The target was a copper amine oxidase N-terminal domain-containing protein from Paenibacillus physcomitrellae.

Target sequence: MINGKPLSFNTKPILINGNTMVPFRQIFESLGMNVNWDSKTKNIIATKADLTIKMTLDSFKATVNNKEFILTQTPFDSPDGIVYVNLRFISEAVGATVSWDNVKKIASIDTE

Starting nanobody binder, numbered sequentially along the chain: EVQLVESGGGLVQAGGSLRLSCVASGIEKLSDYMAWYRQPPGNERDWVATIARSLTLYADSVKGRFTVSRDNAKNTLYLQMNSLEPEDTATYYCWDENRKIWGQGTLVTVSS

The two are predicted to dock like this:
Amino acid sequence: MINGKPLSFNTKPILINGNTMVPFRQIFESLGMNVNWDSKTKNIIATKADLTIKMTLDSFKATVNNKEFILTQTPFDSPDGIVYVNLRFISEAVGATVSWDNVKKIASIDTE
Amino acid sequence: EVQLVESGGGLVQAGGSLRLSCVASGIEKLSDYMAWYRQPPGNERDWVATIARSLTLYADSVKGRFTVSRDNAKNTLYLQMNSLEPEDTATYYCWDENRKIWGQGTLVTVSS
């Protein structure tokens, strides 16, 4: 579980429609992920061992290990050239990977 | 009706410490996505710290001095503020990102 380790940001998170948006390169690299940005397709791909996250600028669709998610706020490019991504999505993607290992033992319970 | 109530603010000398609390009422458990913001006198509301599931994020100005944490048994979010400086003087607000609600604020005054 990625837990409790504090992260510090040079560029502040911003709220867009009540969603905390963070600089994508800074958050992914802090999580030890390799980041690939394709300016032609506007695709962001972040990877490490068991985790692949894919997003596209201005799209509500994202994937975590080929599982589709619907974002609450699209990734976007600011006038300053900073690409922002939805913090909620990143936090859930990291937690979902760890939870899959743990949830196998809990799947027999009546709650999710 | 859900409300966030901050407490623990007050007057403190520079170098001192305070712990702020944000208690959620009208709900059974604290949101997984919570943050602290502050509004210095005459200025805009400014981000301080976020707790997003297992991730904690801090503004550079408070890094190493402030710690955000939660106690799910008490439905309470905390902000431990150490080594306070006059520039930390502000009204501090709790933010629930899931519910998109702000608390009423608690005033912290740091005297030089």

All structures and effects on binding described here were computed predictions, not measurements.

## Mutant 1: p.Thr50Gly

In the starting design, which served as the first reference, binder Thr50 in CDR2 only grazed target Leu87. Its replacement by glycine was predicted to diminish binding sharply, and the reference was kept. No reliable complex emerged. So slight a contact did not explain the loss, although the β-branched threonine may have supported the binder's own strand.

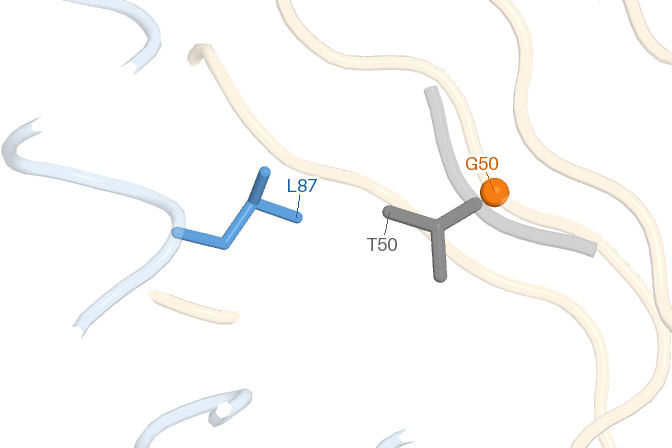
p.Thr50Gly overlaid on the reference pose near target Leu87, with the old side chain gray, the new residue orange and the target blue. In every panel, a dashed line is a polar contact in that particular model; the description keeps to bonds found in a majority of the models.

## Mutant 2: p.Arg53Pro

Binder Arg53 in CDR2 lay against target Glu92 and formed a salt bridge with it. Proline left predicted binding essentially unchanged and was not adopted. Its backbone hydrogen-bonded to target Ser91, and binder Ser54 reached target Val94, while binder Tyr33 lost its hydrogen bond and Ala52 its contacts. The salt bridge thus appeared replaceable.

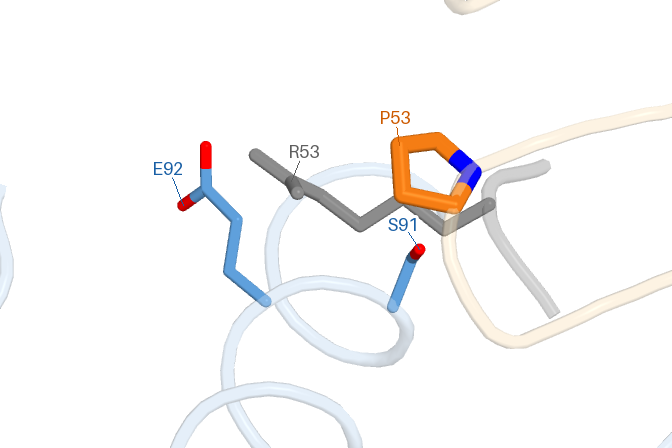
p.Arg53Pro with target Ser91 and Glu92.

## Mutant 3: p.Ser54Val

Binder Ser54 in CDR2 made only marginal contact with target Met1 and Ser91. The valine mutant was predicted to bind better and became the reference. Val54 packed against target Gly95, where the absence of a side chain probably left room on the helix for a compact nonpolar group.

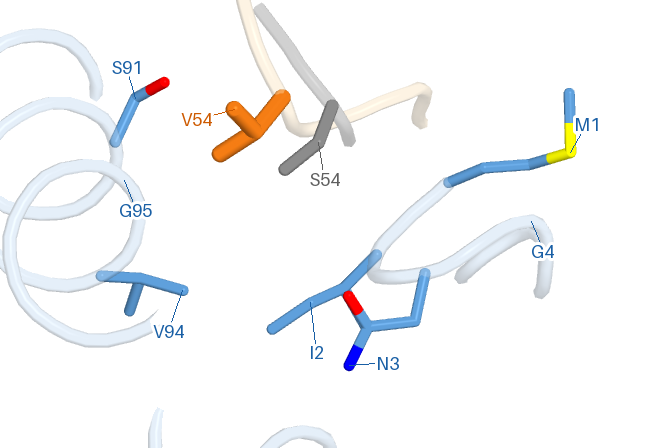
p.Ser54Val with nearby target residues, including Met1, Ser91, Val94 and Gly95.

## Mutant 4: p.Tyr33Phe

Binder Tyr33 in CDR1 rested on target Arg88 and Ser91 and hydrogen-bonded to Glu92. The calculation favored removing its hydroxyl, and the mutation was carried forward. Phe33 packed on target Thr20, Leu87 and Arg88, and binder Leu55 gained target Ile90. Binder Arg53 ceased packing on target Glu92, and binder Lys100 approached the like-charged target Arg88. Better nonpolar packing seemingly outweighed the lost hydrogen bond.

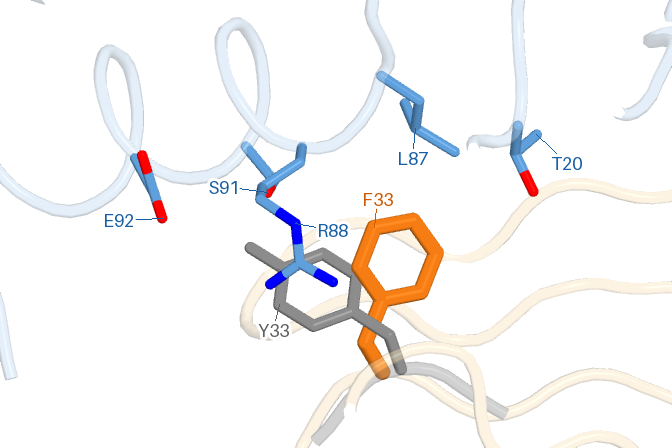
p.Tyr33Phe with target Thr20, Leu87, Arg88, Ser91 and Glu92.

## Mutant 5: p.Leu55Arg

Binder Leu55 in CDR2 sat against target Ile2, Ile90 and Ser91. Arginine was computed to be highly unfavorable and was discarded. The complex could not be modelled with confidence, plausibly because a long, charged side chain fitted poorly into this largely hydrophobic site.

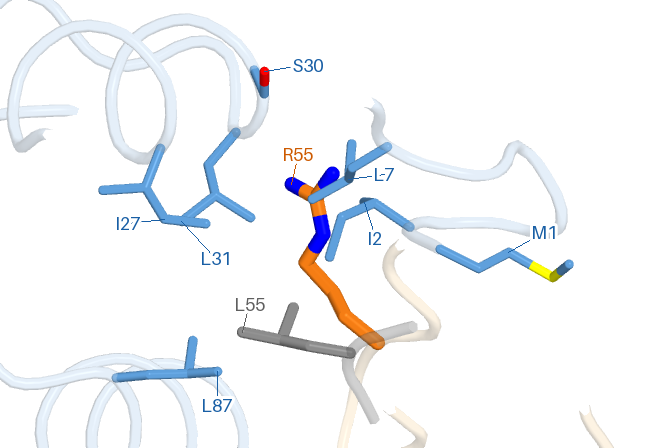
p.Leu55Arg overlaid on the reference pose, among target residues including Ile2, Leu7, Leu31 and Leu87.

## Mutant 6: p.Thr56Ile

Binder Thr56 in CDR2 formed backbone hydrogen bonds with target Met1 and Leu7 and also packed on Met1. Isoleucine was computed to be roughly neutral, so the reference stood. Ile56 kept the bond to target Leu7 but lost the Met1 contacts, suggesting that these were not essential.

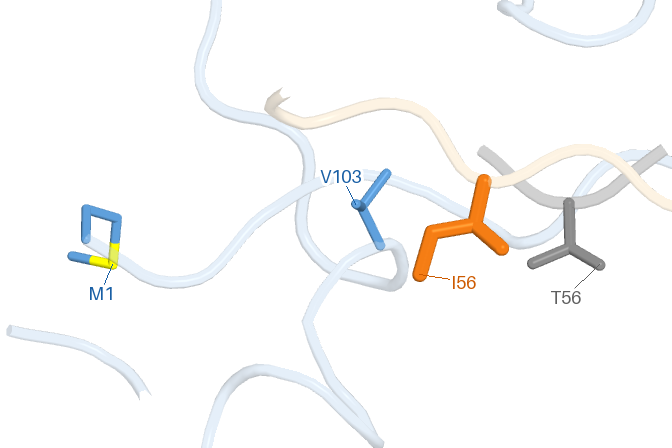
p.Thr56Ile with target Met1 and Val103.

## Mutant 7: p.Thr56Met/p.Tyr58Asp

Binder Thr56 contacted target Met1 and Leu7, while binder Tyr58, also in CDR2, lay on target Pro6 and paired its backbone with Leu7 and Phe9. Together the mutations were predicted to boost binding, and both entered the reference.

Met56 packed on target Met1 and Pro6 and remained bonded to the Leu7 backbone. Asp58 preserved the backbone pairing, packed on target Pro6 and Ser8, and hydrogen-bonded to Ser8, a bond that binder Asp60 lost. The flexible methionine and short aspartate may both have suited this strand edge, but their contributions could not be separated.

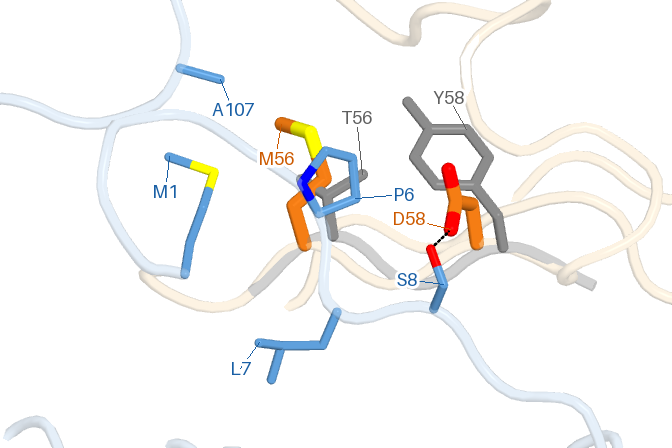
p.Thr56Met/p.Tyr58Asp with target Met1, Pro6, Leu7, Ser8 and Ala107.

## Mutant 8: p.Leu55Tyr/p.Asn98Ile

Binder Leu55 packed on target Ile90 and Ser91, and binder Asn98 in CDR3 hydrogen-bonded to target Arg88. This mutant was predicted to bind far worse and was set aside. It yielded no dependable pose. Tyrosine may have been too bulky, as arginine may have been earlier, and the isoleucine side chain could not accept a hydrogen bond. Either could have been responsible.

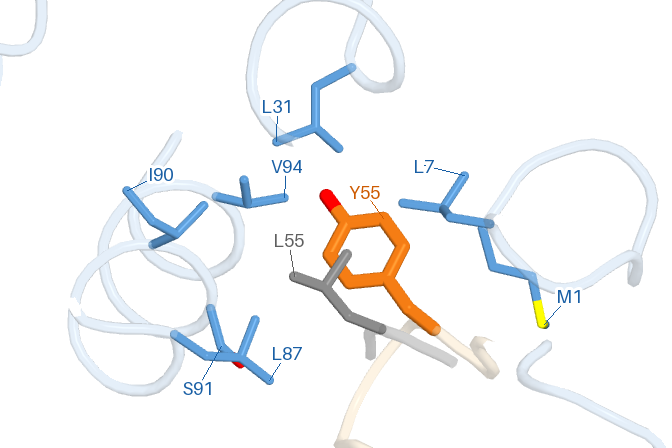
The p.Leu55Tyr mutation overlaid on the reference pose, near target residues including Leu87, Ile90, Ser91 and Val94.

## Mutant 9: p.Leu57Tyr/p.Asp58Asn

Binder Leu57 in CDR2 packed on target Phe9 and Leu87, and binder Asp58 lay along target Pro6 to Phe9, hydrogen-bonding to Ser8. The pair was strongly disfavored by the calculation and was not retained. No binding mode was confidently assigned. Crowding by tyrosine between the target's strand and helix seemed plausible, although the loss of charge at position 58 could also have mattered.

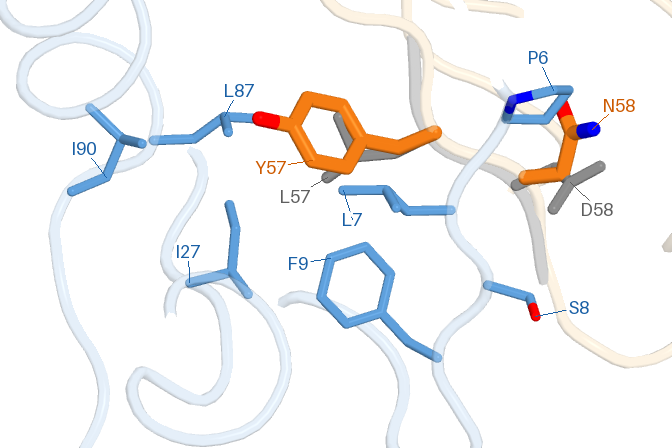
p.Leu57Tyr/p.Asp58Asn with target residues including Ser8, Phe9, Ile27 and Leu87.

## Mutant 10: p.Met56Ser

Binder Met56 covered target Met1 and Pro6 and bonded to the Leu7 backbone. With serine, predicted binding fell steeply, and methionine was kept. Ser56 still touched target Pro6 and Leu7 but not Met1, while binder Ala52 stopped packing on target Leu87 and binder Asp58 on target Ser8. Since isoleucine had also lost Met1 without penalty, serine more likely offered too little bulk to keep CDR2 seated.

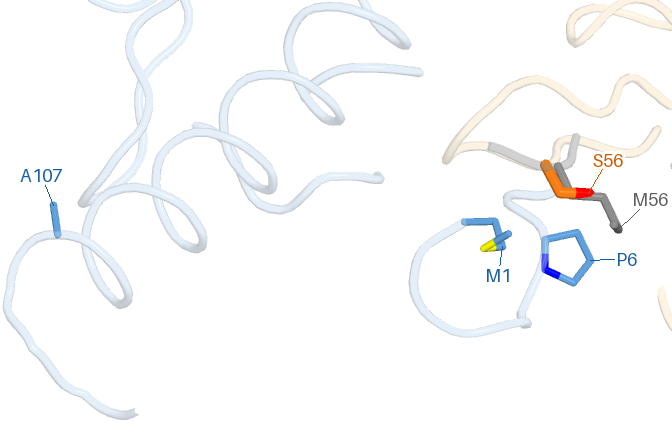
p.Met56Ser with target Met1, Pro6 and Ala107.

## Mutant 11: p.Glu97Tyr

Binder Glu97 in CDR3 packed on target Gly18, Asn19 and Thr20 and hydrogen-bonded to both the backbone and side chain of Thr20. Tyrosine was predicted to diminish binding greatly, leaving the reference unchanged. The mutant had no reliable placement on the target, probably because the ring could not reproduce the carboxylate's hydrogen bonds.

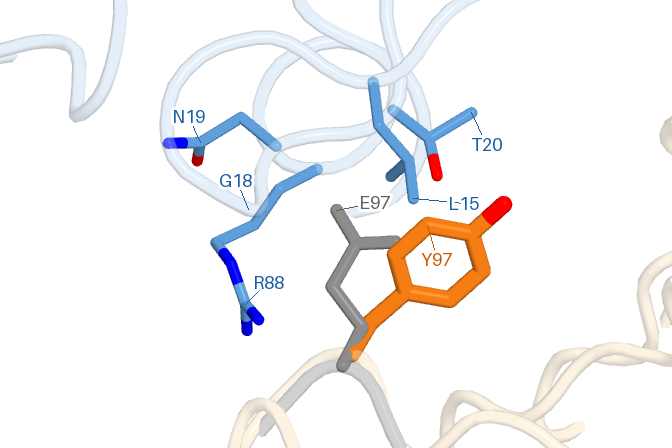
p.Glu97Tyr overlaid on the reference pose, with target Leu15, Gly18, Asn19, Thr20 and Arg88.

## Mutant 12: p.Lys100Gly

Binder Lys100 in CDR3 touched target Gly18 and hydrogen-bonded to its backbone, but also lay near the positive target Arg88. The calculation registered little difference with glycine, which was not taken forward. Gly100 made no persistent contact, and binder Met56 lost target Met1. Relief of charge repulsion may have offset the lost interactions.

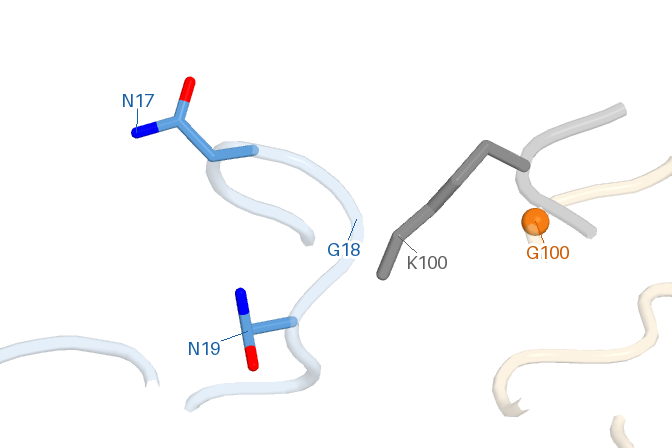
p.Lys100Gly with target Asn17, Gly18 and Asn19.

## Mutant 13: p.Ala52Thr

Binder Ala52 in CDR2 packed on target Leu87 and hydrogen-bonded through its backbone to Ser91. Threonine was computed to be favorable, and this mutant became the reference. Thr52 both packed on and hydrogen-bonded to target Ser91, which binder Val54 now also touched, although binder Tyr37 lost target Leu15. A hydroxyl combined with a methyl group apparently suited this small polar spot on the helix.

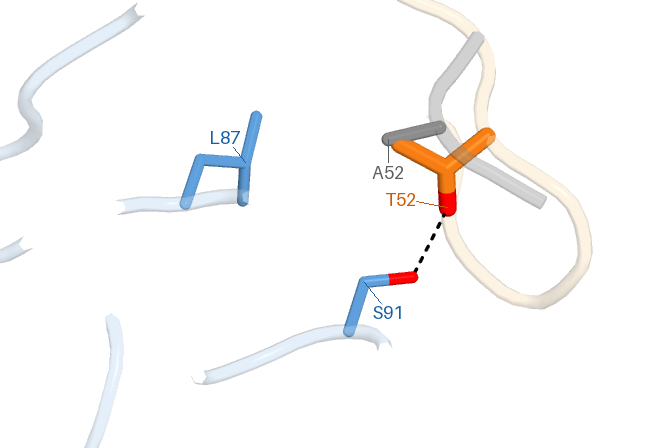
p.Ala52Thr with target Leu87 and Ser91.

## Mutant 14: p.Ala59Asp

Binder Ala59 in CDR2 only brushed target Phe9. The aspartate mutant was predicted to bind about as well as the reference and did not replace it. Asp59 formed a salt bridge with target Lys12, while binder Tyr37 regained target Leu15 and binder Thr52 reached target Leu87. The added contacts brought no clear benefit, perhaps because binder Asp46 already paired with that lysine.

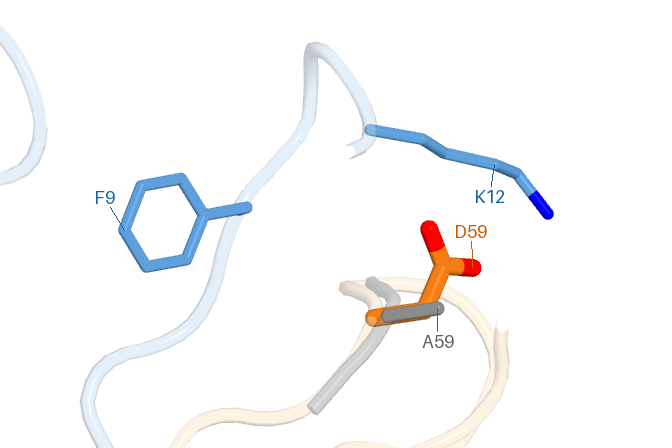
p.Ala59Asp with target Phe9 and Lys12.

## Mutant 15: p.Phe33Ile/p.Leu57Met

Binder Phe33 packed on target Leu87 and Arg88, and binder Leu57 on target Phe9 and Leu87. The combination was predicted to bind much worse and was dropped. No trustworthy pose was obtained. Both replacements were hydrophobic, which suggested that shape also mattered around target Leu87, though neither was tested alone.

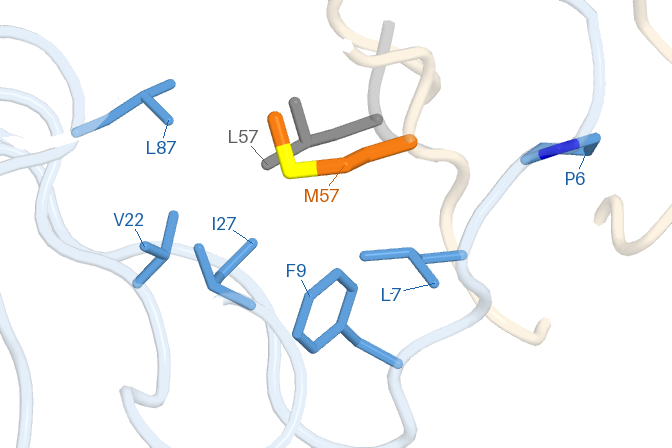
The p.Leu57Met mutation with target residues including Leu7, Phe9, Val22 and Leu87.

## Mutant 16: p.Leu57Gly/p.Asp58Glu

Binder Leu57 bridged target Phe9 and Leu87, while binder Asp58 paired with the target strand and hydrogen-bonded to Ser8. The calculation heavily disfavored this mutant, so the reference remained. Its position on the target was uncertain. Glycine presumably left a hydrophobic gap and loosened the backbone, and the longer glutamate may have fitted poorly against target Ser8.

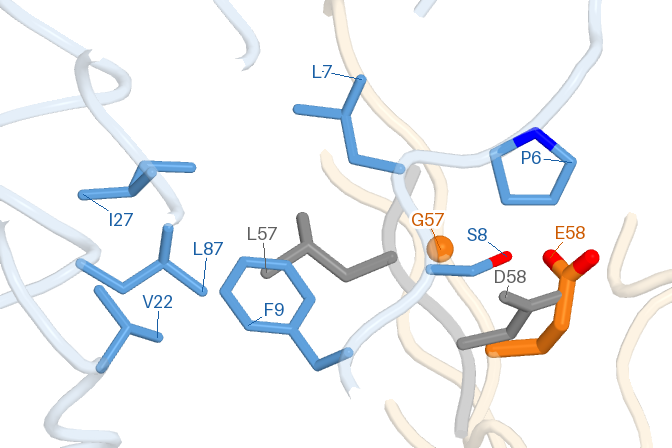
p.Leu57Gly/p.Asp58Glu overlaid on the reference pose, with target residues including Ser8, Phe9 and Leu87.

## Mutant 17: p.Glu97Ala

Binder Glu97 lay across target Gly18 to Thr20, hydrogen-bonding to the latter. Truncation to alanine was computed to be very unfavorable and was rejected. As with tyrosine, no confident complex formed. That a small and a large replacement fared alike pointed to a need for the glutamate's hydrogen bonds.

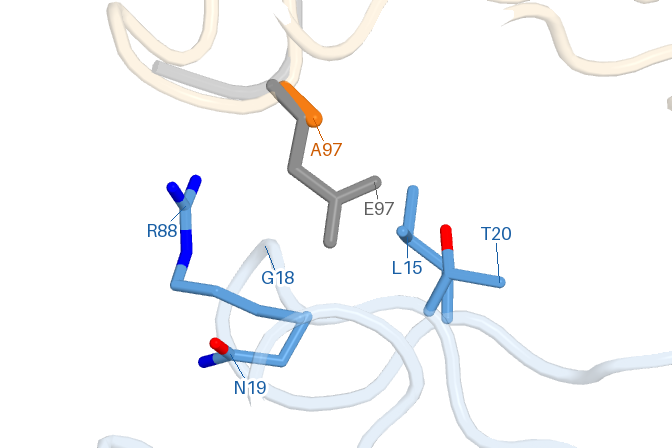
p.Glu97Ala overlaid on the reference pose, with target Leu15, Gly18, Asn19, Thr20 and Arg88.

## Mutant 18: p.Thr52Ser/p.Arg53Tyr

Binder Thr52 packed on and hydrogen-bonded to target Ser91, whereas binder Arg53 by now only skimmed target Ser91, Gly95, Ile106 and Asp110. These mutations were predicted to diminish binding substantially and were not kept. Ser52 retained the hydrogen bond without the packing, Tyr53 grazed target Gly95, and binder Glu97 lost target Gly18. The missing methyl group may have contributed, but an effect of tyrosine could not be excluded.

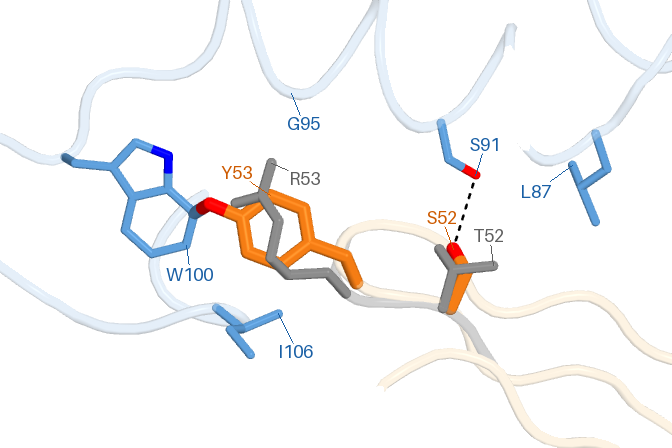
p.Thr52Ser/p.Arg53Tyr with target Leu87, Ser91, Gly95, Trp100 and Ile106.

## Mutant 19: p.Trp95Phe

Binder Trp95 in CDR3 packed on target Leu15 and Gly18. Phenylalanine was strongly disfavored by the calculation, and tryptophan stayed. Phe95 reached only target Leu15, and binder Glu97 lost its packing on target Gly18 and Asn19 and its hydrogen bond to the Thr20 backbone. The larger indole therefore seemed to help position the glutamate.

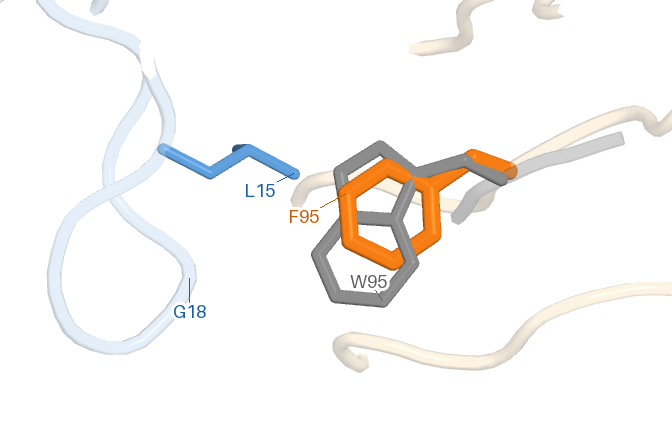
p.Trp95Phe with target Leu15 and Gly18.

## Final design

Mutant 13 was the best design overall, carrying p.Tyr33Phe/p.Ala52Thr/p.Ser54Val/p.Thr56Met/p.Tyr58Asp. It was predicted to bind far better than the starting nanobody, with a confidently modelled interface.

Final sequence: EVQLVESGGGLVQAGGSLRLSCVASGIEKLSDFMAWYRQPPGNERDWVATITRVLMLDADSVKGRFTVSRDNAKNTLYLQMNSLEPEDTATYYCWDENRKIWGQGTLVTVSS

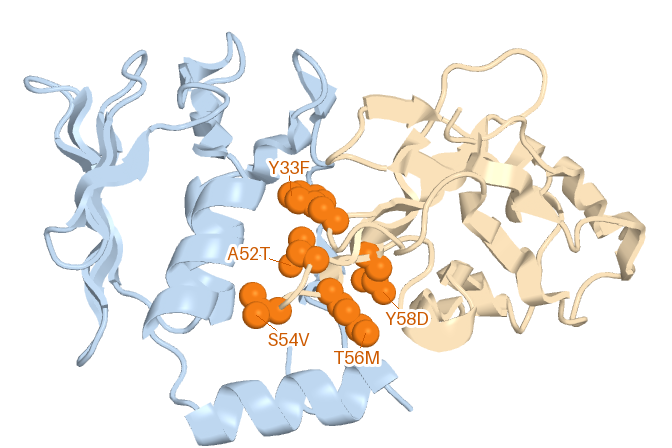
The final complex, with the target pale blue, the binder pale orange and the mutated side chains as orange spheres.

The predictions favored a binder that engaged three regions of the target. Along target Pro6 to Phe9, they favored backbone pairing through CDR2, with methionine at binder position 56 and aspartate at 58, a combination that improved the design as a pair. On the helical surface from target Leu87 to Gly95, they favored close, mostly nonpolar packing by binder Phe33, Val54, Leu55 and Leu57, with Thr52 bonded to target Ser91. The evidence for Leu57 came only from double mutants. At target Leu15 and Gly18 to Thr20, they favored the large ring of binder Trp95 and the hydrogen-bonding carboxylate of Glu97.

Changes to avoid, according to the calculations, were glycine at binder position 50, arginine at 55, serine at 56, a smaller ring at 95 and loss of the glutamate at 97. Binder positions 53, 59 and 100 each tolerated a substitution, and neither losing the salt bridge to target Glu92 nor adding one to target Lys12 appreciably changed predicted binding.